The starting design is a 75-residue helical minibinder set against a cupin type-2 domain-containing protein from an Acidobacteriota bacterium.

Target sequence: MWLRGLCSALALPIAAMLAGTSPASVQAQEDKPLVNLAANAKFGPAPNAPECFTIAVERGDPGSGPSVILARFAPACTAPFHWHTPSETAMIVSGSLQLQMKDGKPLVARRGDFAYLPSHHVHRATCLGAAPCLVFLSADAPFDIHWVDGAGQEISLDAALKGAKSAFPATRKPR

Starting binder: SEEERKLIRELFDKLKNEAGASDEDLEKLAEMFAEAKRVAAEEGDKGAYKSFLRRLVEKSAEELLEIVKLYEPPE

This is the structural model for those sequences.
Amino acid sequence: MWLRGLCSALALPIAAMLAGTSPASVQAQEDKPLVNLAANAKFGPAPNAPECFTIAVERGDPGSGPSVILARFAPACTAPFHWHTPSETAMIVSGSLQLQMKDGKPLVARRGDFAYLPSHHVHRATCLGAAPCLVFLSADAPFDIHWVDGAGQEISLDAALKGAKSAFPATRKPR
Amino acid sequence: SEEERKLIRELFDKLKNEAGASDEDLEKLAEMFAEAKRVAAEEGDKGAYKSFLRRLVEKSAEELLEIVKLYEPPE
């Protein structure tokens, strides 16, 4: 039992070093009743999204925290295969939205239909028919969009849109 | 308009000649155009119909056929 060691009593309590845990205050003026009439919704561009996809923010801020948005796909608008950092809860408000999970068949979702998309789960969507598609979207963290190619590699929006077009037109089936 | 007619011809040609669409598929495509024109007029958005046609032209023949086969006319 030698060398009692100069134990510097540096066993700092972790709690003391983190006493400055700042409250991550959500800037969204939540905790108050809110009614937004659909006729007053203001749709604008979404970052890193096709021009035909627009959003109206209902609650929170999708750029910095939890949010609820109303998403609008113009007719024939396609969001190619992509994923999001947060999980995504969706309900179709109107229109016919074709949804396809990476590992699934395309399905057509209509008014009242529900979709849950786990974090990082690759999917695509196309607004079918001649009317816009409106989708209620909720995310519990900042919203982003990560476009992917057929190998799952992240690509730019422009590359994703060009990739969707370049599946066009295959040469005729030769023999 | 002239541009719209050109886009429409291009879409019919693509669906018929590249995707092997049936007569029923072509009838559904025509119904889609009629509905899109009505919706654009009802919303007061004069550019929406042409923009819709342009977005359809940008689809592959296979994707266009899939869209048409999934289309359900209002009724």

The binder's second helix lies against the target's Ala130 loop, and its third covers Pro75 and Ala76. Its fourth helix crosses the target strands bearing Gln98, Val108 and Arg124. All structures and binding changes here are computed, and none is confirmed by measurement. Each candidate carries substitutions in the binder and is compared with the reference, the best design so far.

Q: Arg55 touches the target's Cys52 and Ala76 and hydrogen-bonds to the Pro75 backbone, while Leu70 rests on its Val108 and Leu128. What is the expected outcome of Arg55Lys with Leu70Asp?

A: Binding is likely much impaired, and no reliable pose emerges. Lysine may not reproduce arginine's hydrogen bond, and aspartate brings a charge to a greasy patch. Either could be responsible.

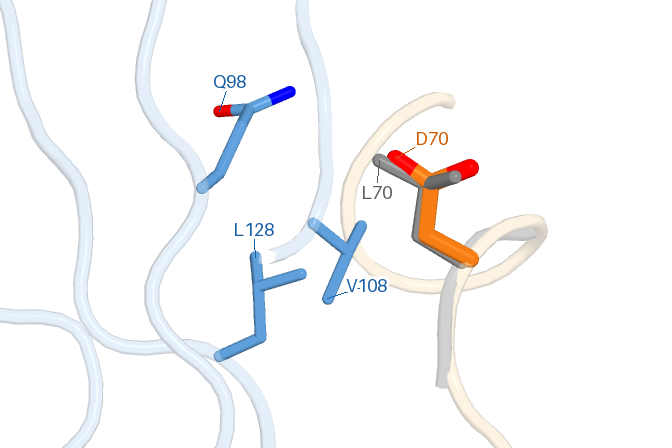
Leu70Asp overlaid on the reference pose near the target's Gln98, Val108 and Leu128, with the old side chain gray, the new one orange and target residues blue. Here and below, any dashes link polar atoms that lie close in one sampled model; a bond that most other predictions lack is treated as absent in the text.

Q: Met32 only grazes the target's Ala130, and Leu70 sits on its Val108 and Leu128. How would affinity compare with Met32Leu and Leu70Asn?

A: Predicted affinity is higher, and this becomes the reference. Leu32 settles against the target's Gly129 and Ala130. Asn70 keeps only Leu128, which the binder's Ile67 no longer presses on. Since the fourth helix gives up contact, leucine's closer fit is a plausible source of the gain, though it isn't tested alone.

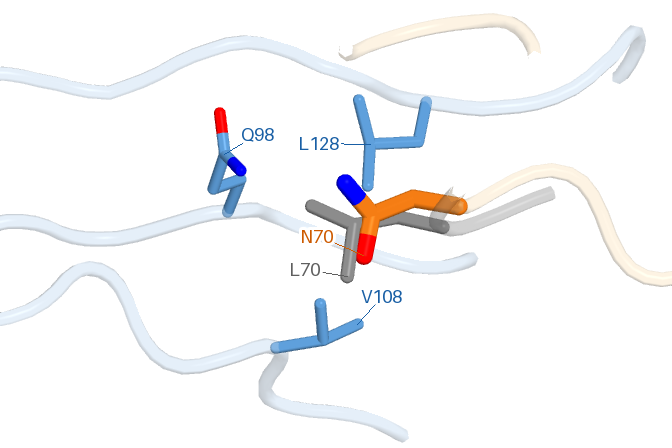
Leu70Asn beside the target's Gln98, Val108 and Leu128.

Q: Leu32 lies on the target's Gly129 and Ala130, and Glu66 hydrogen-bonds to its Gln98. Would Leu32Lys with Glu66Arg bind better or worse?

A: Far worse, by prediction, with no dependable placement. Lysine probably suits that small, uncharged loop poorly, and Arg66 may be repelled by the target's nearby Arg124.

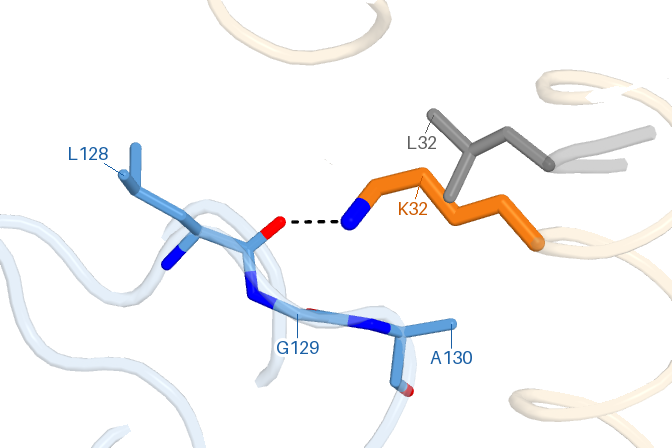
Leu32Lys beside the target's Leu128, Gly129 and Ala130.

Q: Glu35 leans on the target's Ala130, and Glu63 now just brushes its Ala164 and Phe168. What do Glu35Ile and Glu63Ser do to affinity?

A: They sharply reduce predicted affinity and leave the pose uncertain. These modest contacts don't explain so large a drop.

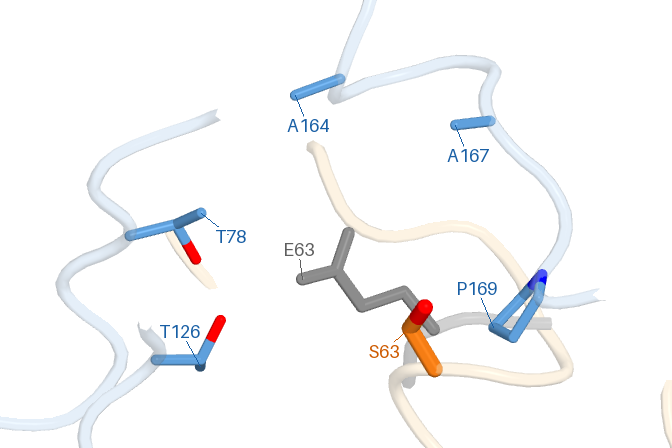
Glu63Ser with the target's Thr78, Thr126, Ala164, Ala167 and Pro169.

Q: Leu56 contacts the target's Ala76, and Glu66 bonds to its Gln98. What should we expect from Leu56Arg with Glu66Asn?

A: Binding is likely much weaker, and the model finds no convincing arrangement. A long, charged arginine may fit badly against alanine's methyl group, while the shorter asparagine may fall short of Gln98.

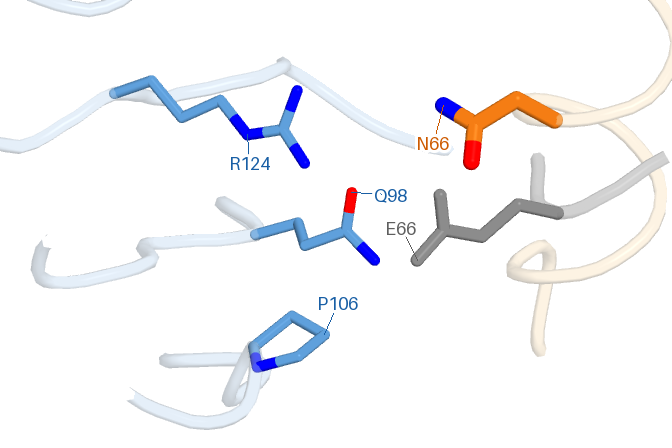
Glu66Asn near the target's Gln98, Pro106 and Arg124.

Q: Phe52 covers the target's Pro75 and Ala76, and Glu58 forms a salt bridge with its Lys165. How would a version with Phe52Leu and Glu58Tyr compare?

A: Its computed affinity is far lower. Leu52 reaches only Pro75, and Tyr58 finds no lasting partner. The binder shifts, and its Glu66 pairs with the target's Arg124. Losing the broad ring over Pro75 and Ala76 may be part of the cost.

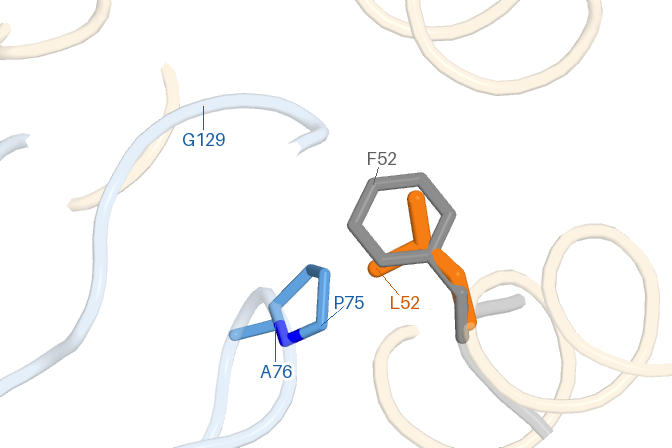
Phe52Leu beside the target's Pro75, Ala76 and Gly129.

Q: Glu62 rests against the target's Phe168, while Glu63 skims that residue and Ala164. Would Glu62Ser with Glu63Ser bind better or worse?

A: Worse than the reference, the prediction says. Neither serine holds a contact, probably because both are too short. The earlier Glu63Ser candidate fared worse still, hinting that Glu35Ile contributed to that loss.

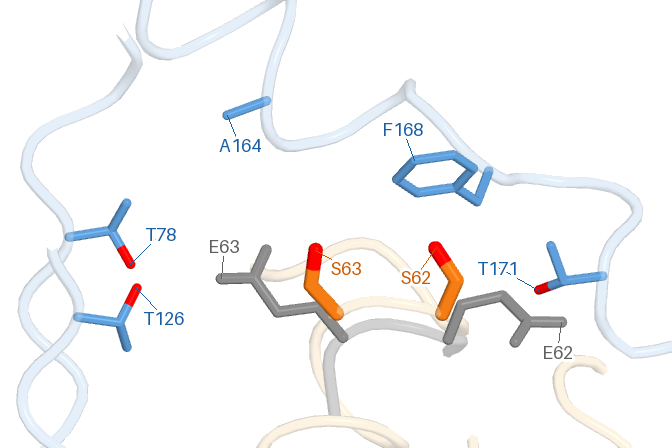
Glu62Ser and Glu63Ser with the target's Thr78, Thr126, Ala164, Phe168 and Thr171.

Q: Glu31 has no steady contact with the target, and Glu66 hydrogen-bonds to its Gln98. What do Glu31Ala and Glu66Tyr do to affinity?

A: They raise predicted affinity, and both carry forward in a new reference. Tyr66 spreads across the target's Gln98, Pro106 and Leu128, while Ala31 stays out of contact. A flat, uncharged ring can plausibly cover this patch as arginine and asparagine cannot, though an indirect effect of Ala31 remains possible.

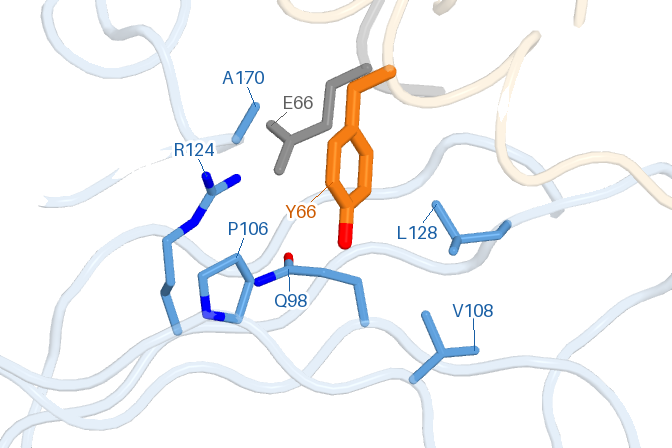
Glu66Tyr among the target's Gln98, Pro106, Val108, Arg124, Leu128 and Ala170.

Q: Val39 lightly touches the target's Ala130, Ala131 and Pro132, and Glu58 now simply leans on its Lys165. What is the expected outcome of Val39Tyr with Glu58Ser?

A: Binding is likely comparable, so the reference stays. Tyr39 lies on the target's Ala131 and Pro132, and Tyr66 gains Phe168. But Ser58 hardly reaches Lys165, and the binder's Glu43 loses a salt bridge to the target's Arg72. Gains and losses may cancel.

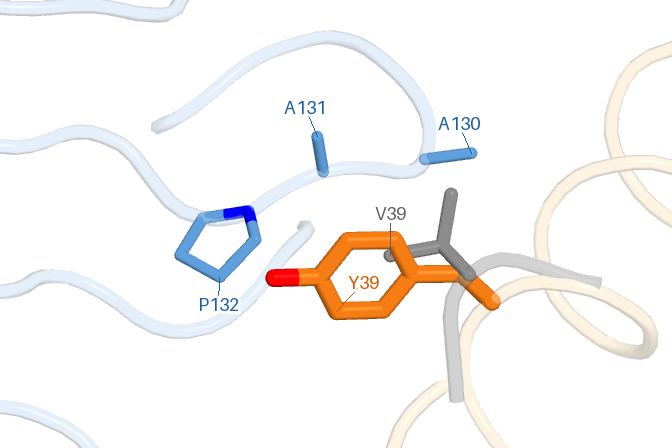
Val39Tyr beside the target's Ala130, Ala131 and Pro132.

Q: In this reference, Glu63 forms a salt bridge with the target's Arg124, and Glu58 touches its Lys165. How would affinity compare with Glu58Ser and Glu63Gln?

A: It is predicted to be roughly unchanged. Ser58 still contacts Lys165, and Gln63 hydrogen-bonds to the target's Gln98. One polar interaction seems to stand in for another, suggesting that neither negative charge is essential.

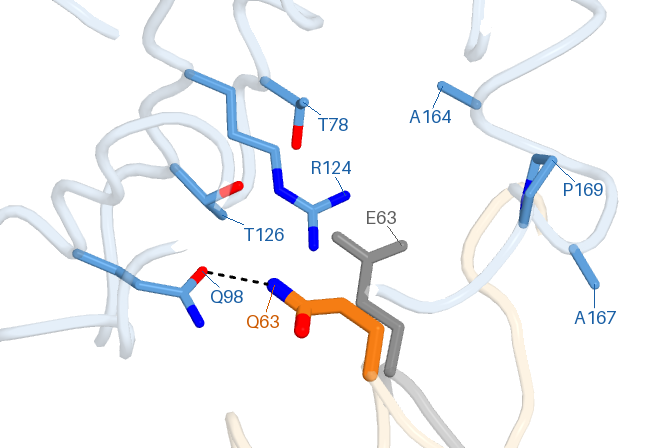
Glu63Gln near the target's Thr78, Gln98, Arg124 and Thr126.

Q: Leu32 sits against the target's Gly129 and Ala130, and Ile67 grazes its Leu128. Would Leu32Ile with Ile67Val bind better or worse?

A: Worse, in the model. Ile32 only brushes Ala130, and Val67 only skims Leu128 and Gly129. New contacts from the binder's Asn70 backbone and Glu72 to the target's Arg110 don't make up the difference. Isoleucine branches closer to the backbone than leucine, so shape may matter here as well as greasiness.

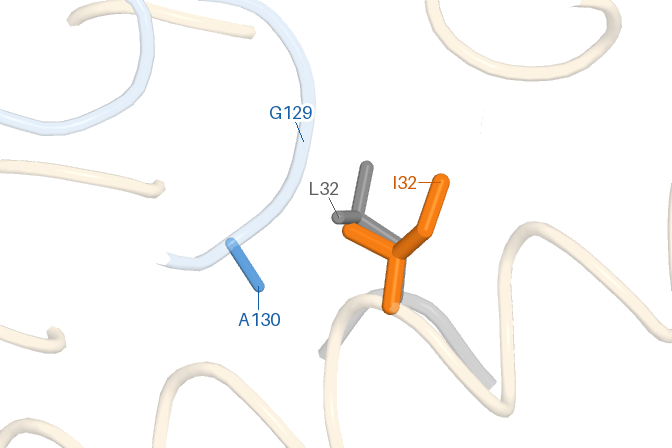
Leu32Ile beside the target's Gly129 and Ala130.

Q: Ala36 touches the target's Ala130, and Arg55 spans its Cys52, Pro75 and Ala76. What do Ala36Gln and Arg55Asn do to affinity?

A: They reduce predicted affinity. Gln36 keeps Ala130 and adds Pro75. Asn55 retains Ala76 and the hydrogen bond to the Pro75 backbone but loses Cys52, and the binder's Glu72 loses its salt bridge to the target's Arg110. Arginine's reach may count for something beyond that hydrogen bond.

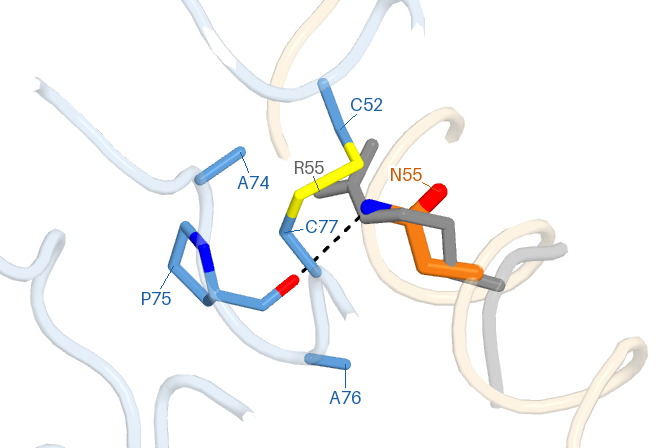
Arg55Asn with the target's Cys52, Ala74, Pro75, Ala76 and Cys77.

Q: Glu58 rests on the target's Lys165, and Glu63 pairs with its Arg124. What should we expect from Glu58Lys with Glu63Phe?

A: Binding is likely much impaired, with no trustworthy pose. Lys58 would face another positive charge, and phenylalanine can supply neither glutamate's salt bridge nor glutamine's hydrogen bond. Both may contribute.

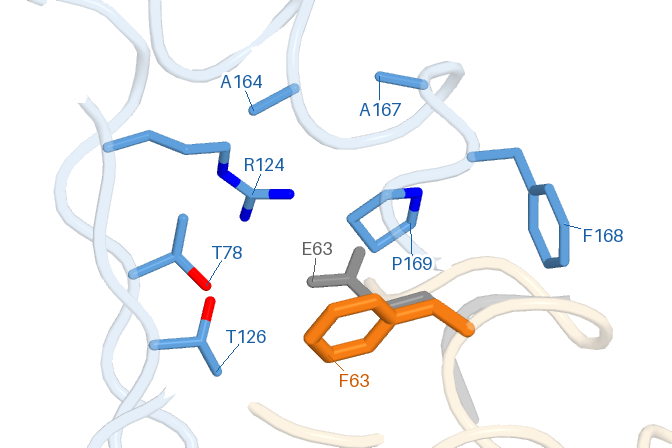
Glu63Phe overlaid on the reference pose near the target's Thr78, Arg124, Thr126 and Phe168.

Q: Val57 makes no regular contact with the target, while Glu63 bridges to its Arg124. How would a version with Val57Leu and Glu63Gln compare?

A: Its computed affinity is about the same. Leu57 also stays clear of the target. Gln63 bonds to the target's Gln98 and touches Phe168, while the binder's Glu72 lets go of Arg110. Again, glutamine looks like a workable replacement.

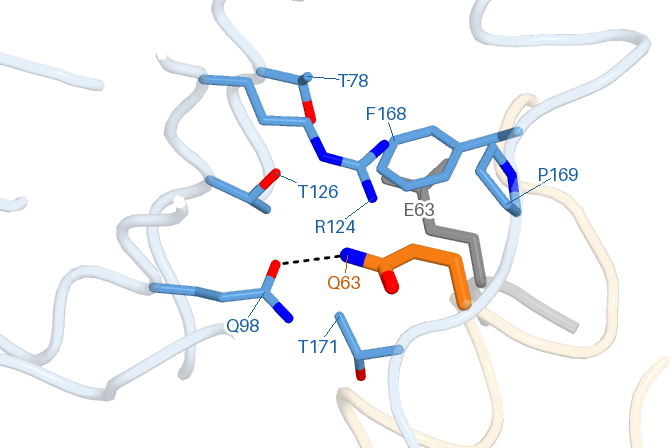
Glu63Gln near the target's Gln98, Arg124, Thr126 and Phe168.

Q: Arg55 contacts the target's Cys52, Pro75 and Ala76, and Leu56 also meets Ala76. Would Arg55Phe with Leu56Arg bind better or worse?

A: Far worse, by prediction, and the binder cannot be placed with confidence. Phenylalanine's side chain cannot hydrogen-bond to the Pro75 backbone. Both Leu56Arg candidates fare badly, which casts suspicion on that substitution without isolating it.

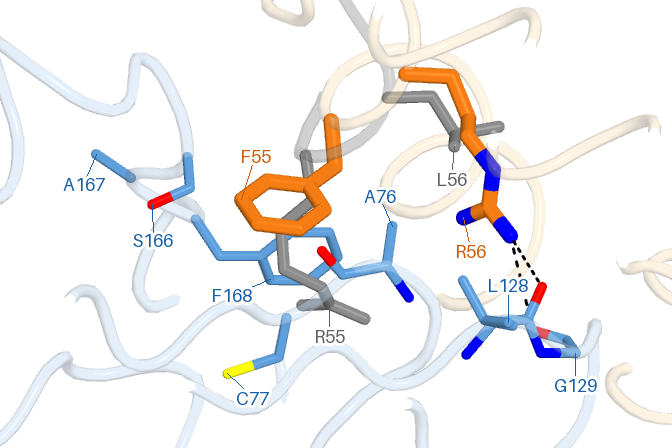
Arg55Phe and Leu56Arg near the target's Ala76, Cys77, Leu128, Gly129 and Phe168.

The best design overall carries Glu31Ala, Met32Leu, Glu66Tyr and Leu70Asn. It is predicted to bind far better than the start, with a confidently modelled interface.

Final binder: SEEERKLIRELFDKLKNEAGASDEDLEKLAALFAEAKRVAAEEGDKGAYKSFLRRLVEKSAEELLYIVKNYEPPE

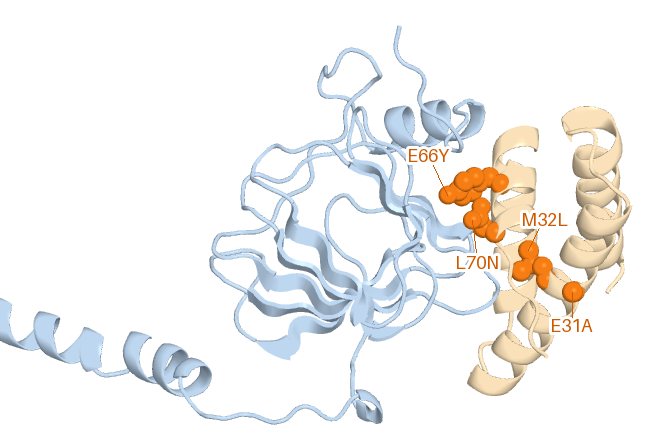
The whole final complex, with the target pale blue, the binder pale orange and side chains that differ from the start as orange spheres.

What this target wants has to be inferred from paired substitutions, but the predictions favor close, uncharged packing at its small nonpolar patches. That means leucine at binder position 32 against the target's Gly129 and Ala130, with Glu35 and Ala36 alongside, and tyrosine at 66 across Gln98, Pro106 and Leu128. Over the target's Pro75 and Ala76, they favor keeping Phe52, Leu56 and the long, hydrogen-bonding Arg55. The binder's Lys59 adds hydrogen bonds to Ala76 and Thr78.

Elsewhere, the predictions favor long polar side chains, with Glu62 against the target's Phe168 and glutamate or glutamine at 63. Position 58 accepts glutamate or serine, and 70 accepts asparagine. The binder's Glu43 and Glu72 pair with the target's Arg72 and Arg110, respectively. The predictions argue against new positive charges at 32, 56, 58 and 66, aspartate at 70, aromatic rings at 55, 58 and 63, and shorter side chains at 52 or 55, or at 62 and 63 together.